Student: The target is an Sm domain-containing protein from Trichonephila clavata, possibly just one domain of it: MSATVDNVPIVNPRPFLRSLVGKWVIMKLKWGLTLKGRLVISDQYVNIQLDLVEIYDGETLLSHTHTILIRCNSMVYIHELHDEECEKIVSNWQSRGEFHEIQQQG

The starting binder is a nanobody: QVQLQESGGGLVQAGGSLRLSCAASAADIIFNFMGWYRQAPGKERAAAAAANPDGTTNAADSVKGRFTISRDNAKNTVYLQMNSLKPEDTAVYYCAALDVSGDIKMYWGQGTQVTVSS

Co-folded model of the target and the binder:
Amino acid sequence: MSATVDNVPIVNPRPFLRSLVGKWVIMKLKWGLTLKGRLVISDQYVNIQLDLVEIYDGETLLSHTHTILIRCNSMVYIHELHDEECEKIVSNWQSRGEFHEIQQQG
Amino acid sequence: QVQLQESGGGLVQAGGSLRLSCAASAADIIFNFMGWYRQAPGKERAAAAAANPDGTTNAADSVKGRFTISRDNAKNTVYLQMNSLKPEDTAVYYCAALDVSGDIKMYWGQGTQVTVSS
Repeated sequence: MSATVDNVPIVNPRPFLRSLVGKWVIMKLKWGLTLKGRLVISDQYVNIQLDLVEIYDGETLLSHTHTILIRCNSMVYIHELHDEECEKIVSNWQSRGEFHEIQQQG
Repeated sequence: QVQLQESGGGLVQAGGSLRLSCAASAADIIFNFMGWYRQAPGKERAAAAAANPDGTTNAADSVKGRFTISRDNAKNTVYLQMNSLKPEDTAVYYCAALDVSGDIKMYWGQGTQVTVSS
């Protein structure tokens, strides 16, 4: 008689979060706000820094900011934005003039 | 310790106006947004309007054109001018402020009742 042990969970949120660095993400916070921004930093304590952030409640845009630091305990979920949403958030930042200021000068 | 103090609620007839104000007791904090949520009877609390430190504002579609939000950064105070009020604007209005300078944190006022009679 042989038994196979195969139910060891190997899911570690740090490799998943590191895979999102440089990508546009959507993050839900425990108190109901939704953040859309570009993931810049995720450290070993799962502290997250987002750039070019829009702050939503449901579908309502409330605010925007250049940088937010999020502790893991505030997050409900995070995942990559779909291409259509990426195009929208980039367009919003371009209309504010902030994204255009990254253009190279000759 | 941050406390948000609201004022200006009350009873008004349809078509009337009210002006809400909310002052934060933390003079050294520049909030990312200061704004107003509302909760109508039997409904979930929903954002109505918000003001950024740079003077830009956002508002829910249901109140655009009727509500004007403004912000005085020096006083850490936000104002909501509500015009052309309708019975469906009847709700408890909550001041809200978002601090993103450290750990992200949302602060809430106690709420002020606005009642619009037909």

Where do they meet?

Tutor: Mostly along the target's strands. Numbering each chain sequentially, the binder's CDR1 and CDR2 loops gather around target L62, S63 and H64, while framework Y37 hydrogen-bonds to target D57. CDR3 covers a hydrophobic patch of target W31, L33, I55, I68 and I70, and reaches target R71. All structures and outcomes here come from a predictive model rather than measurement, so real binding may differ.

Student: Round 1 changes the binder's D to N at position 54 in CDR2 and M to F at position 106 in CDR3. What happens?

Tutor: The pair comes out ahead in the prediction and is carried forward. M106 rests against target L33, whereas F106 reaches both L33 and W31, plausibly because a broad aromatic ring suits that hydrophobic surface. Binder position 54 only grazes the target either way, so F106 is the likelier contributor, though it is not isolated.

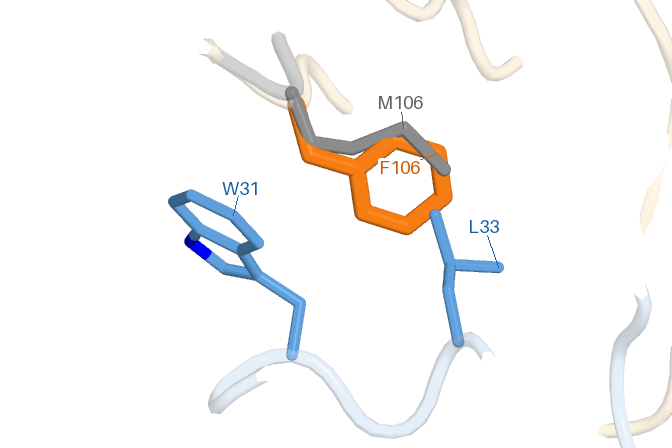
M to F at position 106 beside target W31 and L33, with the old side chain gray, the new one orange and target residues blue. These views use one predicted model apiece and draw its polar contacts as dashes; the text goes by what most predictions agree on, which may be fewer bonds.

Student: Round 2 tries F to E at position 33 in CDR1 and I to V at position 104 in CDR3.

Tutor: The predicted effect is strongly negative. No reliable pose emerges, so only the old contacts offer clues. Binder F33 lies against target L62 and S63, and I104 against target W31, I68 and I70. A charge beside leucine and a shorter side chain on the patch could both be costly.

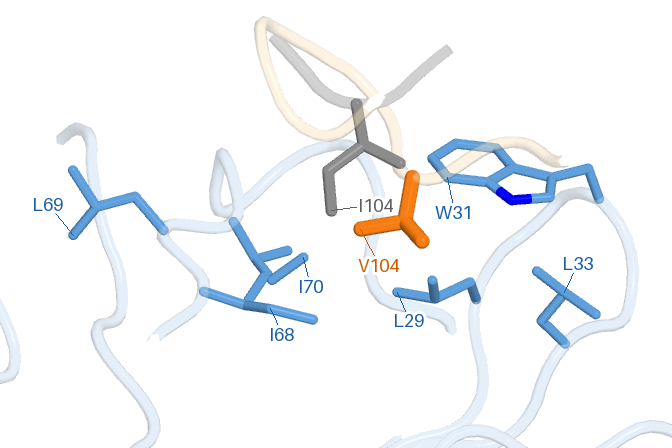
I to V at position 104, near target W31, I68 and I70.

Student: What about round 3, D to L at position 103 and F to K at position 106, both in CDR3?

Tutor: It is far inferior by the score. L103 touches target L69, I70 and R71 but gives up the salt bridge to R71. K106 keeps target W31 and loses L33. Binder I104 gains a backbone hydrogen bond to target L69, while N52 loses its bond to target H64. Placing a charge on the hydrophobic patch may be part of the cost.

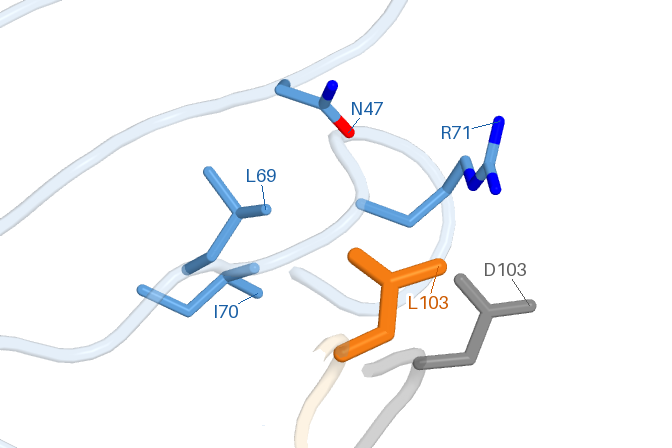
D to L at position 103, near target L69, I70 and R71.

Student: Round 4 combines N to I at position 52 in CDR2 with L to Q at position 98 and D to I at position 103 in CDR3.

Tutor: That falls far behind in the prediction, and the binder cannot be placed with confidence. Isoleucine side chains cannot reproduce N52's hydrogen bonds to target S63 and H64, or D103's salt bridge. Glutamine also puts a polar group where L98 meets target L33 and I55. Any of these might matter.

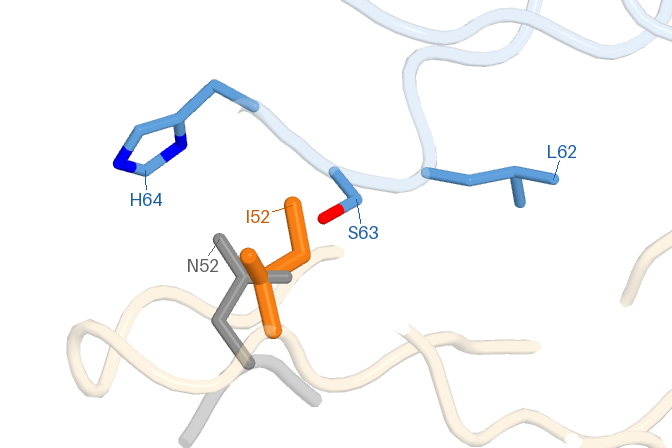
N to I at position 52, laid onto the earlier design's pose beside target L62, S63 and H64.

Student: And round 5, N to R at position 58 in CDR2 and F to L at position 106?

Tutor: The predicted effect is large and negative, with no dependable pose. Binder N58 sits against target L61 and L62 and hydrogen-bonds to the L62 backbone. A long, charged arginine may fit poorly there, and leucine may cover less of the patch than F106 does.

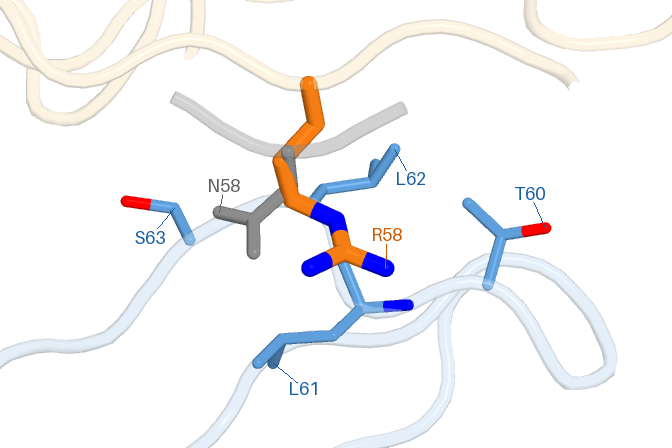
N to R at position 58, near target L61, L62 and S63.

Student: Round 6 has T to S at position 56 in CDR2, L to F at position 98 and F to I at position 106.

Tutor: It comes out behind in the prediction. F98 adds target I68 to the L33 and I55 that leucine reaches, but I106 loses target L33, and S56 only brushes target H64, where threonine packs. The added contact apparently does not offset the losses.

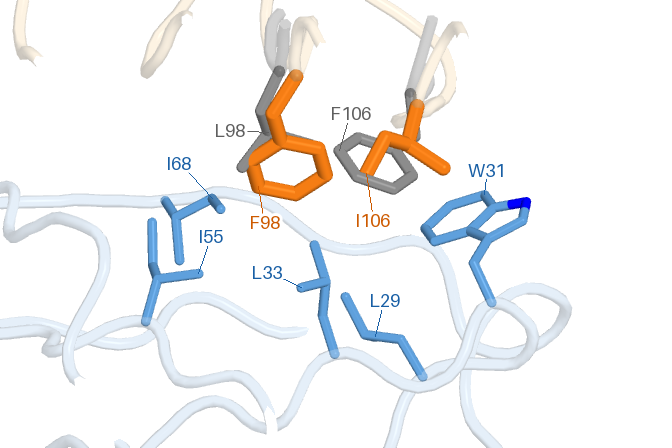
L to F at position 98 and F to I at position 106, with target W31, L33, I55 and I68.

Student: Round 7 makes two CDR2 mutations, A to H at position 50 and A to T at position 59, plus F to M at position 106.

Tutor: By the score, this is much inferior, and its placement is uncertain. Binder A50 sits against target L62, where histidine may be too bulky, while A59 hardly reaches target T60. Removing the F106 ring could contribute too.

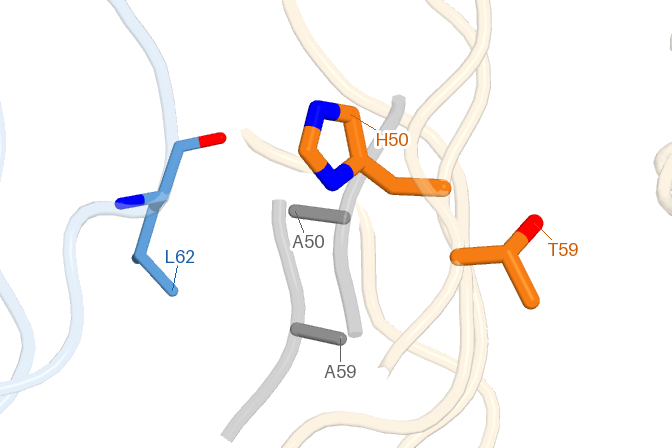
A to H at position 50 and A to T at position 59, with target L62.

Student: How does round 8 fare, with F to N at position 33, T to R at position 56 and D to G at position 103?

Tutor: It lands far behind in the prediction, without a trustworthy pose. The binder loses its ring against target L62 and its acidic partner for target R71, and gains a bulky charge near target H64. Their effects cannot be separated.

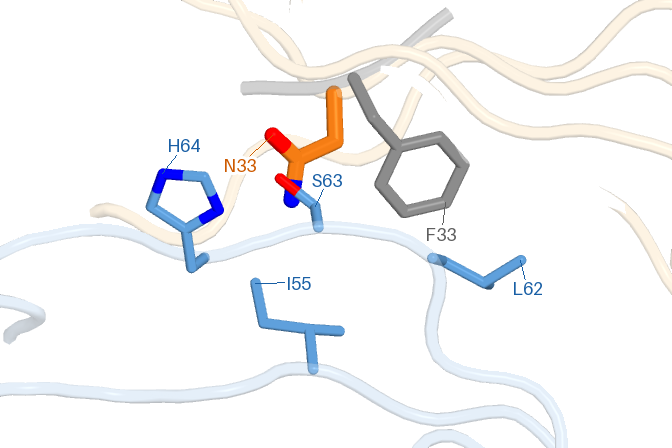
F to N at position 33, laid onto the earlier design's pose beside target L62, S63 and H64.

Student: Round 9 tries N to D at position 54, N to Y at position 58 and I to A at position 104.

Tutor: The predicted effect is positive, making this the best design so far. Y58 keeps target L61 and L62, adds S63, and trades the bond to L62's backbone for one to H64. A104 loses target I70 but forms a backbone-to-backbone hydrogen bond with L69, perhaps because a small side chain lets the chains approach. D54 makes no lasting contact.

Elsewhere, binder F33 gains target L33, D103 gains target L69, and N52 switches a hydrogen bond from target H64 to the L62 backbone. Binder Y37 loses its bond to target D57. No single mutation can take the credit.

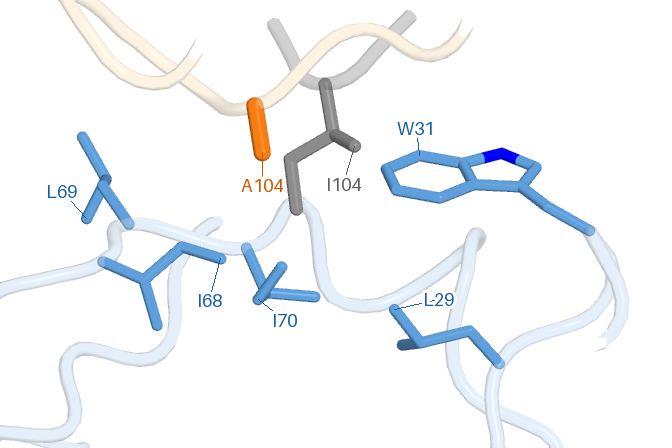
I to A at position 104, near target W31, I68, L69 and I70.

Student: Round 10 brings N to Q at position 52, Y to A at position 58 and D to T at position 103.

Tutor: This is superior by the score, and all three are kept. Q52 retains the hydrogen bond to target S63 but not the one to L62's backbone. A58 touches only target L62, and T103 rests against target R71 without a salt bridge. These thinner contacts do not explain the gain, but they suggest that neither the tyrosine nor the salt bridge is essential.

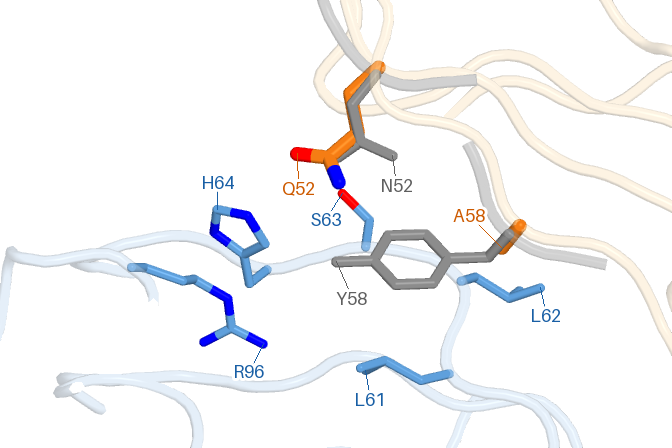
N to Q at position 52 and Y to A at position 58, with target L61, L62, S63 and H64.

Student: What of round 11, A to K at position 58, G to I at position 102 in CDR3 and F to M at position 106?

Tutor: In the prediction it trails the best design so far. Yet K58 adds target L61, I102 skims target L69 as glycine does, and M106 retains target W31 and L33. Binder Q52 even gains a hydrogen bond to the backbone of target H64. The contacts leave this decline unexplained.

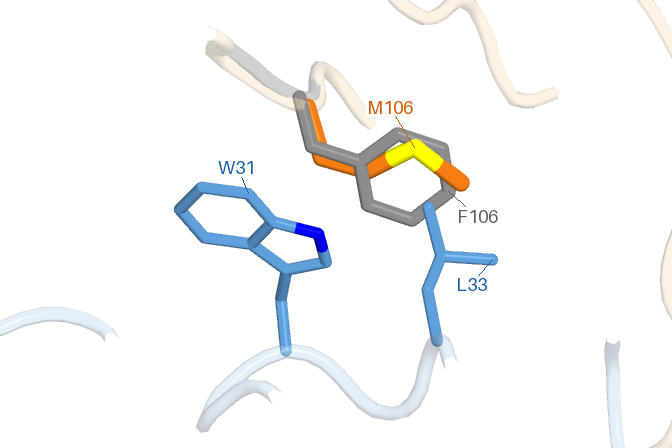
F to M at position 106, beside target W31 and L33.

Student: Round 12 has Q to M at position 52, A to V at position 104 and F to R at position 106.

Tutor: The predicted effect is sharply negative, and no convincing complex forms. Methionine lacks the amide that Q52 offers target S63, and arginine brings charge to target W31 and L33. Valine's branching might also disturb the backbone bond between A104 and target L69.

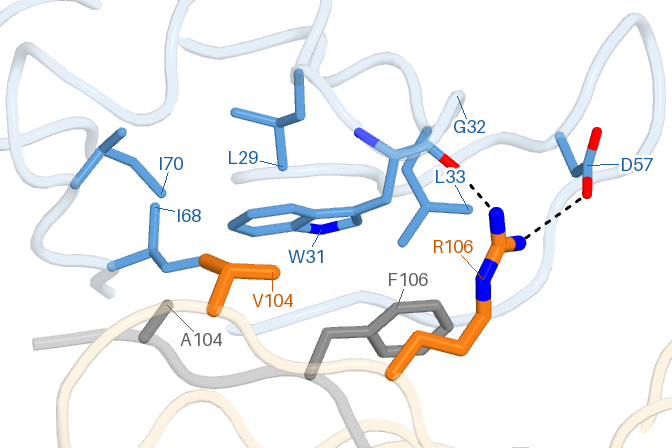
A to V at position 104 and F to R at position 106, with target W31, L33 and I68.

Student: And round 13, L to R at position 98 with T to V at position 103?

Tutor: It comes out far behind in the prediction, with no settled pose. Binder L98 nestles against target L33 and I55, where burying arginine would probably be costly. Valine is close in size to threonine, so the mutation beside target R71 looks milder.

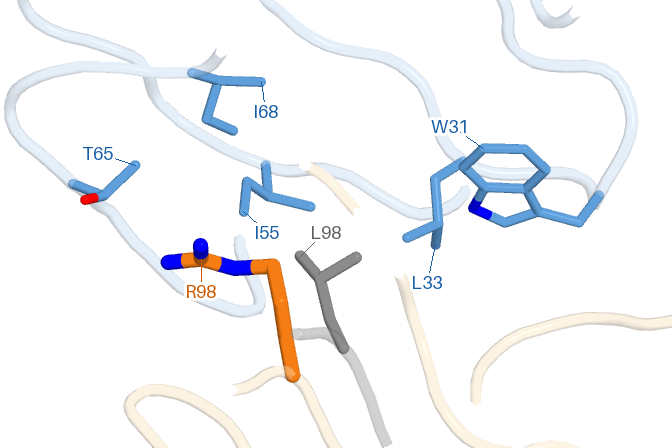
L to R at position 98, near target L33, I55 and I68.

Student: Round 14 pairs A to V at position 50 with F to V at position 106.

Tutor: That design is inferior by the score. V50 still meets target L62, but V106 holds only target W31 and loses L33. Valine seems too short to span both as phenylalanine does, although crowding at binder position 50 remains possible.

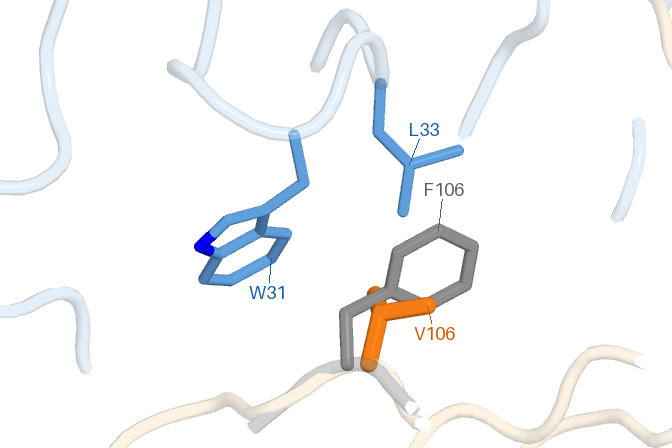
F to V at position 106, beside target W31 and L33.

Student: Round 15 pairs A to T at position 58 with T to V at position 103.

Tutor: The prediction is about level, so the best design so far stays. T58 trades target L62 for L61, hydrogen-bonding to its backbone, and V103 touches target L69 as well as R71. Since V103 is tolerated here, R98 becomes the likelier cause of the drop in round 13.

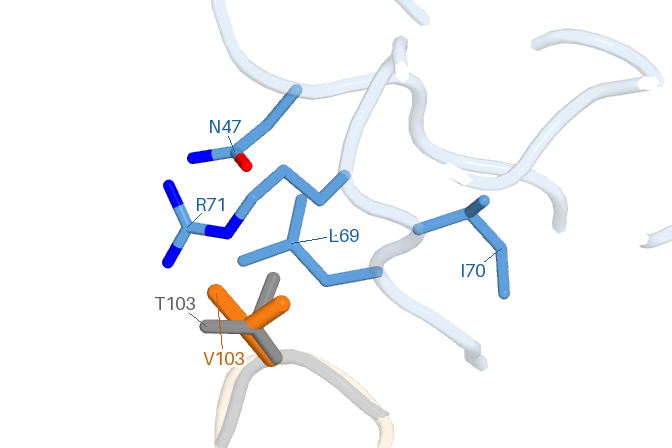
T to V at position 103, near target L69 and R71.

Student: What happens in round 16, with F to L at position 33, Q to T at position 52 and F to W at position 106?

Tutor: The predicted effect is heavily negative, and the pose is unresolved. Leucine may not replace binder F33's coverage of target L33, L62 and S63, and threonine may fall short of target S63. Tryptophan, though aromatic, could be too large beside target W31.

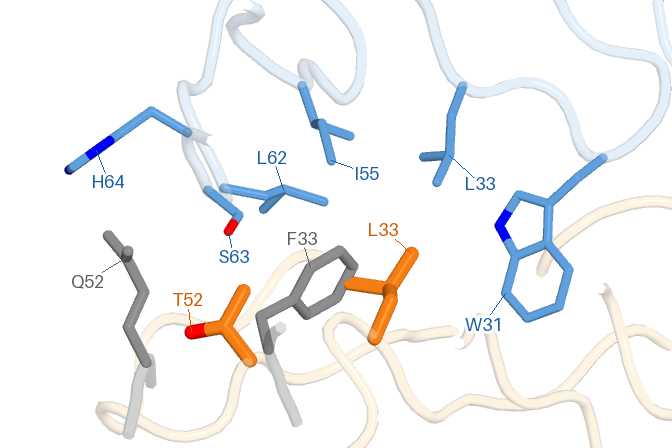
F to L at position 33 and Q to T at position 52, with target L33, L62 and S63.

Student: Round 17 tries F to L at position 33, A to L at position 104 and F to L at position 106.

Tutor: By the score it is far inferior. The leucines at binder positions 33 and 106 both lose target L33, while L104 keeps alanine's contacts, including the backbone bond. Binder Y37 also loses its packing against target D57, and A50 against target L62. Hydrophobicity alone seems insufficient without the rings' shape and reach.

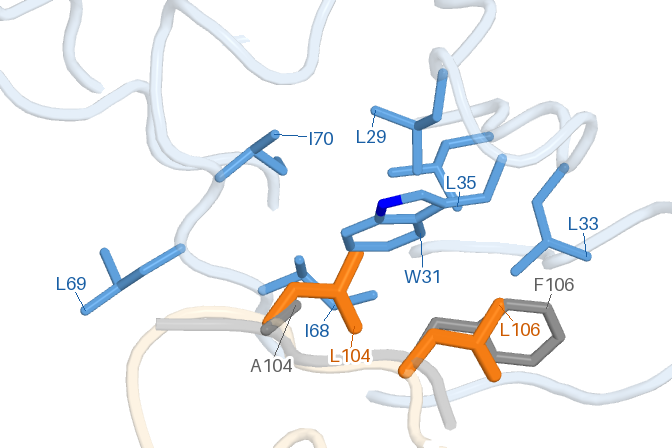
A to L at position 104 and F to L at position 106, with target W31, L33, I68 and L69.

Student: Which design is best overall?

Tutor: The one from round 10, far ahead of the start in the prediction and with a confidently modelled interface: QVQLQESGGGLVQAGGSLRLSCAASAADIIFNFMGWYRQAPGKERAAAAAAQPDGTTAAADSVKGRFTISRDNAKNTVYLQMNSLKPEDTAVYYCAALDVSGTAKFYWGQGTQVTVSS

It carries N to Q at position 52, N to A at position 58, D to T at position 103, I to A at position 104 and M to F at position 106.

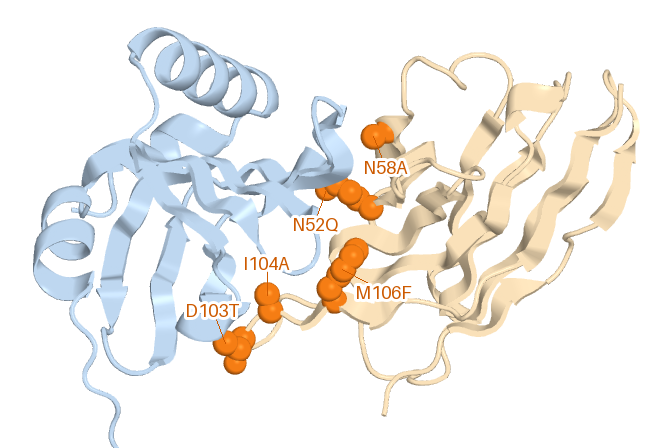
The final complex, with the target pale blue, the binder pale orange and side chains that differ from the start as orange spheres.

Student: So what does this target want from a binder?

Tutor: The predictions favor well-fitted hydrophobic coverage: binder F106 on target W31 and L33, L98 on target L33 and I55, V100 on target I68, and F33 between target L33 and L62. They also favor amides at binder positions 32 and 52 for hydrogen bonds to target S63, a small A50 against target L62, and A104 pairing its backbone with target L69. Binder positions 58 and 103 accept more variety, and a salt bridge to target R71 appears optional.

Because the mutations come in groups, these preferences are inferred. Still, the predictions argue against putting charged or polar side chains on the hydrophobic patch, adding bulk at position 50, or replacing the binder's F33, L98 or F106.